The surface covered by this antibody Fv was mostly loop, with a few strand residues, and mixed hydrophobic side chains with polar and charged ones. It belonged to a blue (type 1) copper domain-containing protein from Ramlibacter. No assay was run: every structure and binding outcome here is a computational prediction.

Target sequence: MSPLRAAAAVAAALPLLAAAATHTVTIENMKFQPEALQVKKGDQVIWLNKDLVPHTATAAGKFDSGAIASGKSWRWTAKSAGTVAYVCTYHPGMKGSVTVK

Starting Fv: VH: QVQLVQSGAEVKKPGASVKVSCKASGYTFTDYSIHWVRQAPGQGLEWIGYINILDGYTYYNQKFKNRVTMTRDTSTSTAYMELSRLRSEDTAVYYCARFNVNIEPFRIALDIWGQGTTLTVSS VL: DIQMTQSPSSLSASVGDRVTITCKASQSVSYYGYDLLNWYQQKPGKAPKLLIYAASNLQSGVPSRFSGSGSGTDFTLTISPVQAEDFATYYCQQIYARTSTFGAGTKLELK

Computed backbone of the complex, before any changes:
């Protein structure tokens, strides 16, 4: 009796393309929540303003949302590694940071 | 001349709905939000909610959120507030007001008000 | 929600008097030097009219006999001297929270 040689089919696993994650920073009660955010290069960050008054997310020379009206959001794509400190330009003690890895 | 002109008085039975209009003129309607405030007879002001005119985003006082709908028609510069399942406690004057947002100088307030629309809810 | 407590609920005054109306928020409505507190005047049968924004700034066209002060939770509207046209109801409003609220009002009456 001839031994039947089972051909092992090697399924080549196609590499899964990692979808960019989306992170939300909520602006409520005059605070960025979370105040410190960690993301990966290529991820998106959305600032959602829940306050009645407008806010900005501004890092000089890096990004500037302009006025984010009540109930509106602003989207930013993390392109470069590093830590970026930002503020609301209307409320200088209102601050946050984004660390891109 | 900047103004908000509201629709006329309404008389409704309990369980009905009412839709109040607020026509803006003299300014760029889409640059602002419209807030709605009511005042029962002999009572103070009660904030109902607002609509951002540009994109139609709304936020309502939780007291009203299941019964109120705010809309707008940018082609006629008109905001609307609809209140459903009316009760006698909804008898009030209903105001629309423009919410001005100015950062320099910092001025954020209801700066222009409509004349009010009287709603009477009675059997 | 932020509760706004006005006092007194009513008061009587004569033309020429100095009157003071207070408004207390259940939590701070101040942030980095901005007080998100407005004052409105309402005469009988009329819509409210903006008097003061950001606690202390007069709206255009409002007479200088009106002034606002305070910060954080405690705010004051002062009228000095009271004129005949000032007999009305006055409301404070906070715009700090997502849900805005008004005080219950203070009725200023001729003595």
């Amino acid at each position: 009796m001839s031994p039947l040689r089972a051909a092992a089919a090697v399924a080549a696993a196609l590499p899964l393309l990692a979808a960019a994650a989306t992170h939300t920073v909520t602006i409520e009660n005059m605070k960025f929540q979370p105040e410190a955010l960690q993301v990966k290069k290529g991820d998106q960050v959305i600032w959602l303003n829940k306050d009645l008054v407008p806010h900005t997310a501004t890092a000089a020379g890096k990004f500037d949302s302009g006025a984010i009206a009540s109930g509106k959001s602003w989207r930013w794509t993390a392109k470069s590694a590093g830590t970026v400190a930002y503020v609301c330009t209307y409320h200088p003690g209102m601050k946050g940071s984004v660390t891109v890895k | 001349q900047v103004q908000l002109v509201q629709s006329g008085a309404e008389v409704k039975k309990p369980g009905a709905s009412v839709k109040v209009s607020c026509k803006a003129s003299g300014y760029t309607f889409t640059d602002y939000s419209i807030h709605w405030v009511r005042q029962a007879p002999g009572q103070g002001l009660e904030w109902i909610g607002y609509i951002n005119i540009l994109d139609g985003y709304t936020y309502y006082n939780q007291k009203f959120k299941n019964r109120v709908t705010m809309t707008r028609d940018t082609s006629t510069s008109t905001a609307y507030m609809e209140l459903s399942r009316l009760r006698s406690e909804d008898t009030a004057v209903y105001y629309c007001a423009r919410f001005n947002v100015n950062i320099e100088p910092f001025r954020i307030a209801l700066d222009i008000w409509g004349q009010g629309t009287t709603l009477t809810v009675s059997s | 929600d932020i509760q706004m407590t006005q006092s007194p609920s009513s008061l009587s005054a004569s033309v020429g008097d100095r009157v003071t109306i207070t408004c207390k928020a259940s939590q701070s409505v101040s942030y980095y030097g901005y007080d998100l507190l407005n004052w409105y005047q309402q005469k009988p049968g009329k819509a409210p009219k903006l008097l003061i924004y950001a606690a202390s700034n007069l709206q255009s066209g409002v007479p200088s006999r009106f002034s606002g002060s305070g910060s954080g939770t405690d705010f004051t509207l002062t009228i000095s001297p009271v004129q005949a046209e000032d007999f009305a109801t006055y409301y404070c409003q906070q715009i700090y929270a997502r849900t805005s609220t008004f005080g219950a009002g203070t009725k200023l009456e001729l003595k």

Binder residues carry H: or L: for the heavy or light chain, and target residues have no prefix. Numbering is sequential along each chain.

The first mutant paired L:Y31F with L:L36I in CDR-L1 and was a poorer predicted binder than the start. L:Y31 had hydrogen-bonded to the backbone of M30 and M94, while L:L36 lay against M30 and V53. Phenylalanine lacks the hydroxyl for those bonds, but the mutant could not be placed reliably, and neither replacement could be blamed alone.

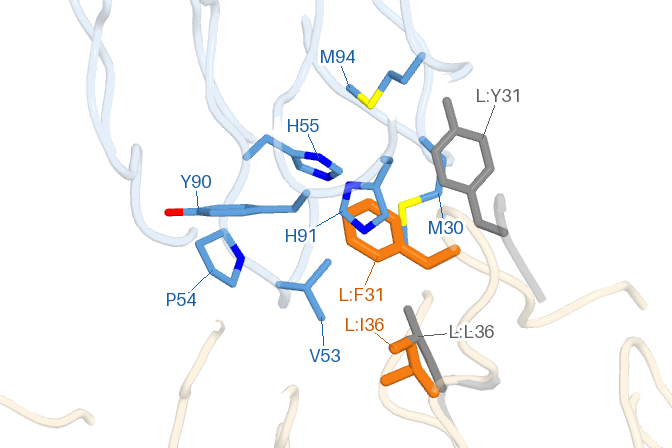
L:Y31F and L:L36I laid onto the earlier pose, with old side chains gray, new ones orange, and target residues including M30, V53 and M94 blue. Each close-up shows one of several predicted models, with close polar atoms joined by dashes; a bond that most other predictions lack is treated as absent in the text.

L:Y34F, in the same loop, made no appreciable difference in silico, so the start remained the running best. The tyrosine had rested on H91, whereas the phenylalanine found no stable partner, suggesting that this contact mattered little.

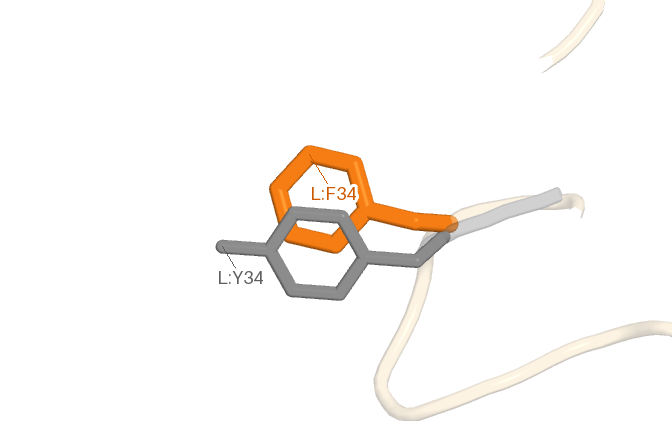
L:Y34F, with the old binder laid onto the new pose and no target residue near enough to draw.

H:D55F in CDR-H2 outperformed the start by a wide margin in silico and became the running best. The aspartate's salt bridge with K72 gave way to a phenyl ring against L48, and nearby H:Y57 gained packing on L48 and a hydrogen bond to the N49 backbone. Covering a leucine probably repaid more than an exposed ion pair, which must compete with water.

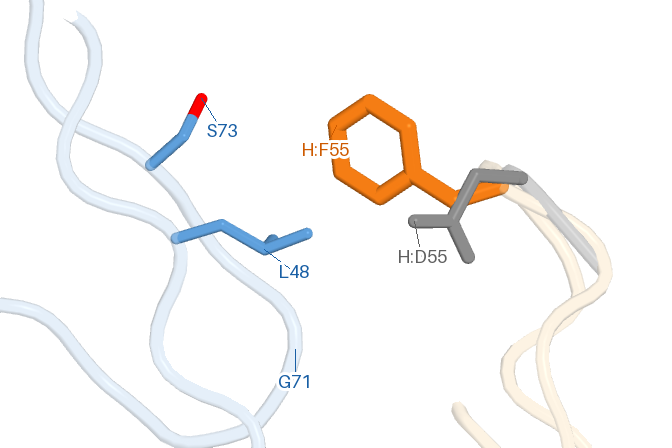
H:D55F beside L48, G71 and S73, with the old binder laid onto the new pose.

On that background, L:R98G in CDR-L3 underperformed in silico and was dropped. In the running best, the arginine formed a salt bridge with E28 and leaned on N29; glycine only grazed D51 and L52. A new backbone hydrogen bond between L:A97 and L52 apparently could not make up for losing the long side chain.

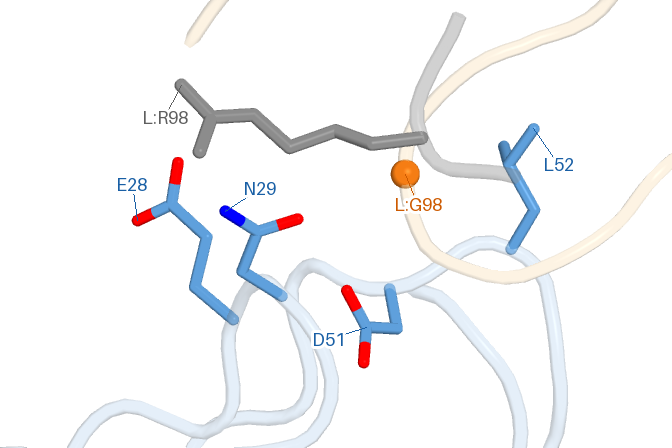
L:R98G with E28, N29, D51 and L52.

The combination of H:Y50Q, H:F99E and L:Y31S was a far poorer predicted binder and was discarded. H:Y50 and H:F99 had both pressed on L52, while L:Y31 had spread across M30, V53, P54 and Y90. No trustworthy pose emerged. Exchanging all these rings for polar groups plausibly left the hydrophobic patch poorly matched, though the individual costs could not be separated.

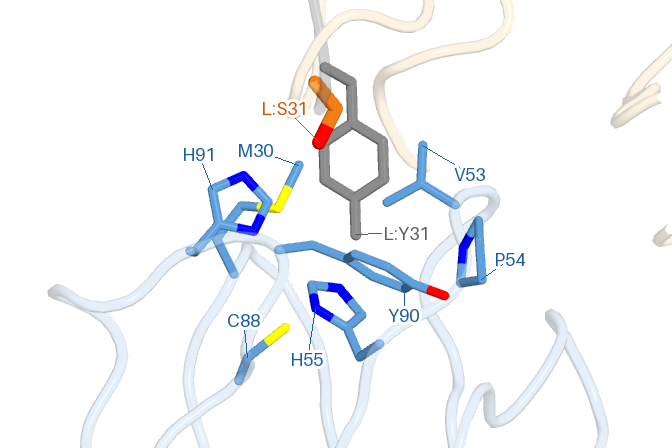
L:Y31S laid onto the earlier pose, near M30, V53, P54 and Y90.

With L:S100D in CDR-L3, predicted binding stayed level, and the serine was retained. Either side chain merely brushed L52, so the added charge had no evident partner.

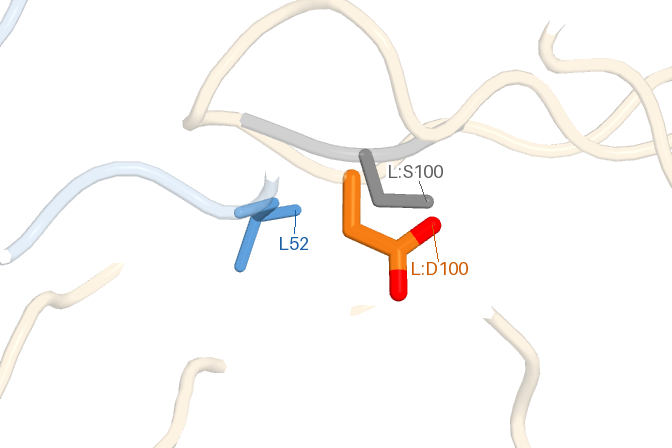
L:S100D next to L52.

L:R98K matched the running best in silico without displacing it. Lysine preserved the salt bridge and packed against E28, although L:Y31 lost touch with M30. Another long, positively charged side chain seemed an adequate substitute where glycine had not been.

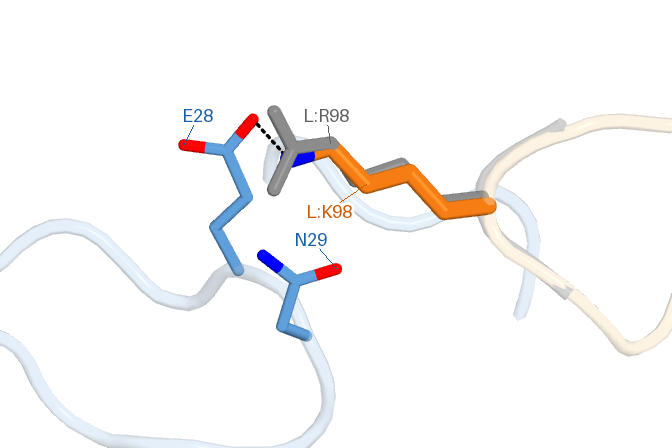
L:R98K with E28 and N29.

The L:Y31I mutant was neither a better nor a poorer predicted binder, and was not kept. Isoleucine gave up the tyrosine's broad footprint and its hydrogen bond to the P54 backbone, settling against P54 and H91. Meanwhile H:I108 reached P54 and L:Y96 reached V53, which may have compensated.

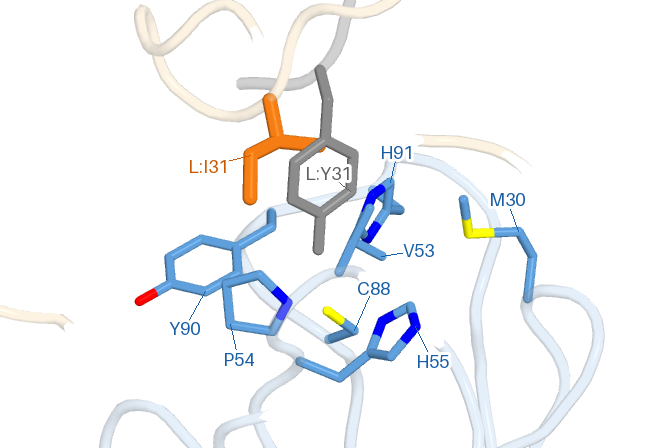
L:Y31I among M30, V53, P54, Y90 and H91.

Together, H:V101T and L:S100I made a better predicted binder, and both were carried forward. In CDR-H3, the valine's contact with A69 became a threonine contact with S70, a reasonable pairing of small polar residues. The isoleucine packed against L52, which serine had scarcely reached. Either change could have supplied the gain.

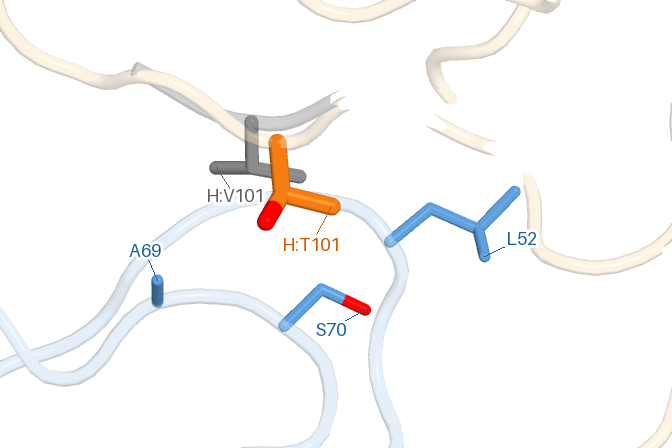
H:V101T near L52, A69 and S70.

H:R107A with L:Y32F performed about as well in silico as this new running best, which stayed in place. Neither arginine nor alanine at H:107 held a steady contact, and the ring at L:32 met Y90 with or without its hydroxyl.

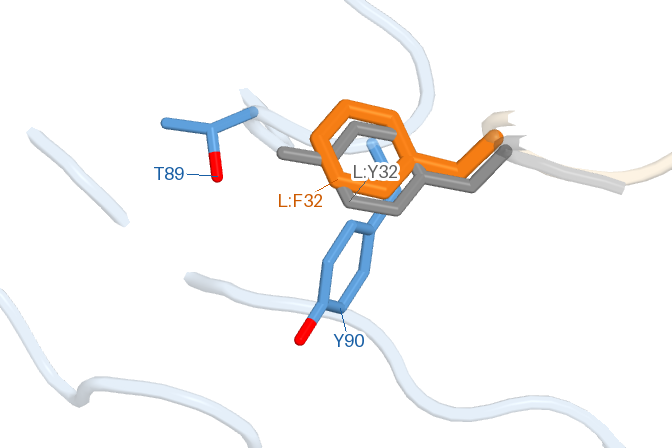
L:Y32F beside T89 and Y90.

Pairing H:F99L with L:L36V left predicted binding essentially unchanged, and neither was adopted. H:L99 still reached L52, but the shorter L:V36 nearly lost V53. H:H35 and L:I95 closed in on L52, while H:Y57 left L48 and L:Y31 lost its hydrogen bond to P54, so gains and losses may have cancelled.

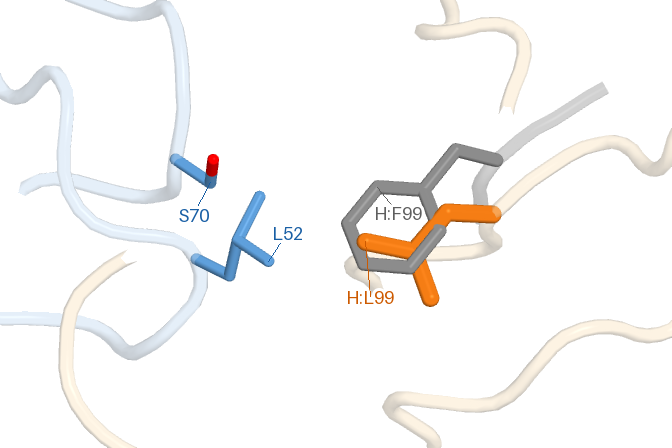
H:F99L with L52 and S70.

H:Y50E was a comparable predicted binder and was set aside. The tyrosine had hydrogen-bonded to the K50 backbone and covered L52, whereas glutamate only skimmed L52. H:Y59 may have filled the gap, gaining a hydrogen bond to E28 and packing against E28 and K50.

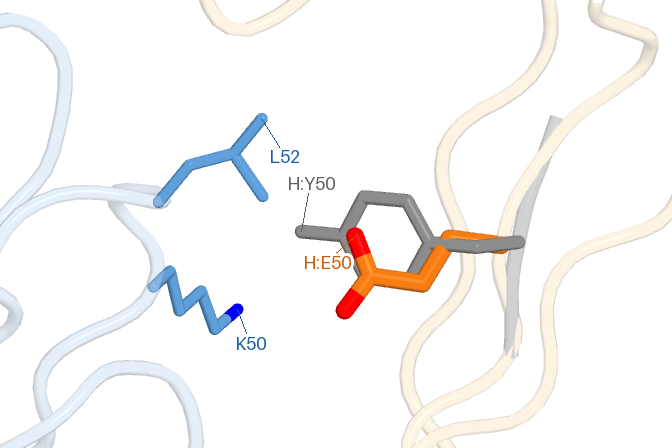
H:Y50E near K50 and L52.

The mutant carrying H:F99Y, L:Y96H and L:R98Q outperformed the running best in silico and took its place. H:Y99 kept its ring on L52 and added a hydrogen bond to that residue's backbone. L:H96 gave up the tyrosine's contact with M30, which L:A97 now met, and L:Q98 lay against N29 without the arginine's E28 salt bridge. Elsewhere, H:H35 gained L52 as L:I100 lost it, and H:I108 gained P54. The new hydrogen bond was an attractive explanation, but no mutant isolated it.

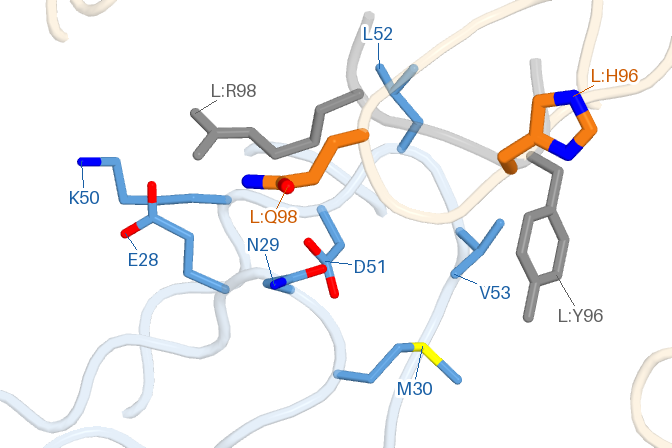
L:R98Q and L:Y96H with E28, N29, M30, L52 and V53.

L:Y32G came out about even in silico, and the tyrosine stayed. Its ring had rested on Y90, which glycine hardly touched, so this contact appeared dispensable.

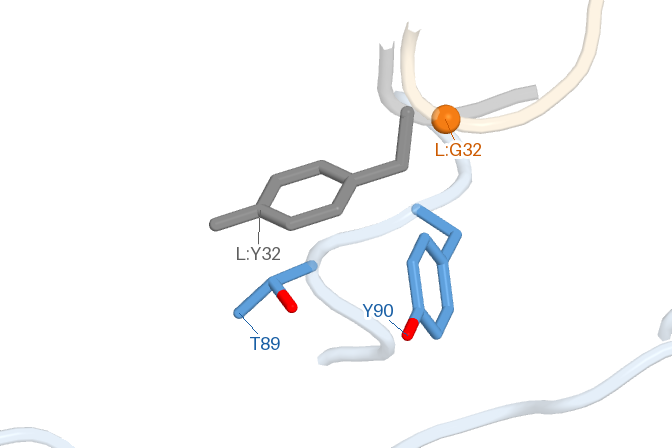
L:Y32G beside T89 and Y90.

H:Y57Q in CDR-H2 underperformed severely in silico and was rejected. Both side chains lay against K50, and the mutant even gained contacts, including a hydrogen bond from H:N52 to the G71 backbone. The contacts did not explain the loss.

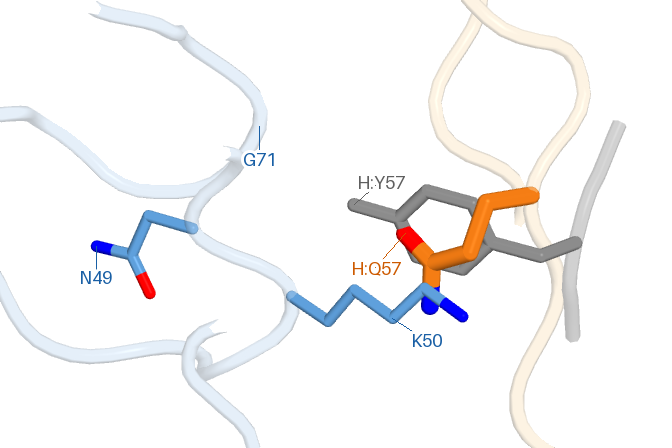
H:Y57Q with N49, K50 and G71.

Combining H:Y57F with L:A97G gave a poorer predicted binder, leaving the running best unchanged. The phenylalanine kept K50 and added L48; the glycine kept the backbone hydrogen bond to L52 but lost M30. L:Q98 shifted from N29 toward K50 and D51, and L:Y31 lost its hydrogen bond to P54. The missing hydroxyl, the missing methyl or a looser CDR-L3 could each have contributed.

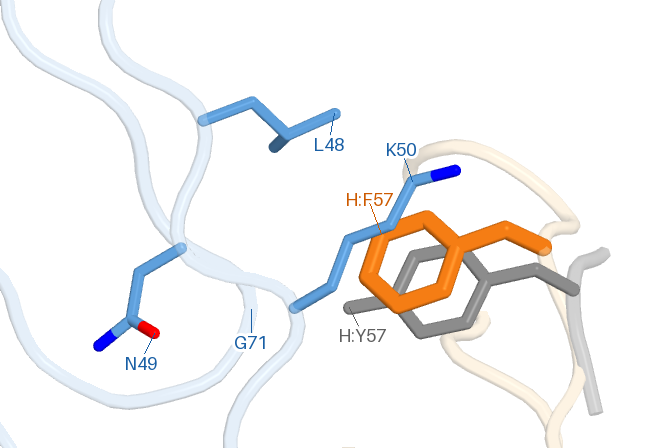
H:Y57F near L48, N49, K50 and G71.

The best design overall carried H:D55F, H:F99Y, H:V101T, L:Y96H, L:R98Q and L:S100I. It was a far better predicted binder than the start, with a confidently modelled interface.

Final Fv: VH: QVQLVQSGAEVKKPGASVKVSCKASGYTFTDYSIHWVRQAPGQGLEWIGYINILFGYTYYNQKFKNRVTMTRDTSTSTAYMELSRLRSEDTAVYYCARYNTNIEPFRIALDIWGQGTTLTVSS VL: DIQMTQSPSSLSASVGDRVTITCKASQSVSYYGYDLLNWYQQKPGKAPKLLIYAASNLQSGVPSRFSGSGSGTDFTLTISPVQAEDFATYYCQQIHAQTITFGAGTKLELK

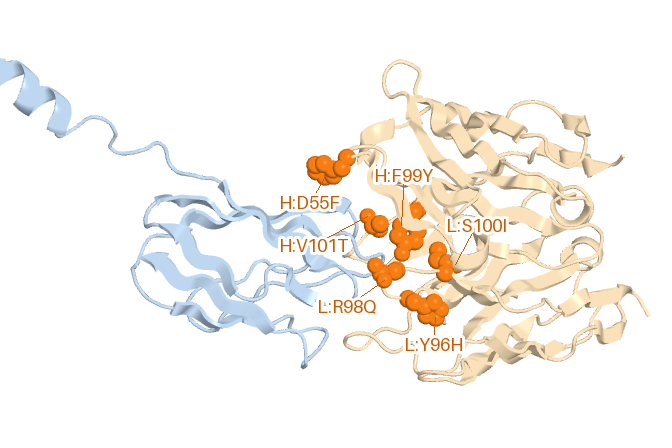
The whole final complex, with the target pale blue, the binder pale orange and side chains that differ from the start as orange spheres.

The predictions favored a binder that surrounded the hydrophobic stretch from L52 to P54 while hydrogen-bonding to its backbone. H:H35, H:Y50 and H:Y99 enclosed L52, L:Y31 and L:L36 covered V53, and H:I103, H:F106 and H:I108 met P54. H:Y99, L:A97 and L:Y31 supplied the hydrogen bonds. The clearest individual preferences lay in CDR-H2: phenylalanine over aspartate at H:55, facing L48, and tyrosine over glutamine at H:57, beside K50. At L:98, near E28 and N29, a long polar side chain was favored, apparently with no strict need for charge. Threonine at H:101, isoleucine at L:100, tyrosine at H:99 and histidine at L:96 were supported only as parts of combinations.

The predictions tolerated the single replacements tried at L:31, L:32, L:34 and H:50, even where contacts were lost. They argued against glycine at L:98, against pairing L:Y31F with L:L36I or H:Y57F with L:A97G, and strongly against making several aromatic residues around L52 and P54 polar at once.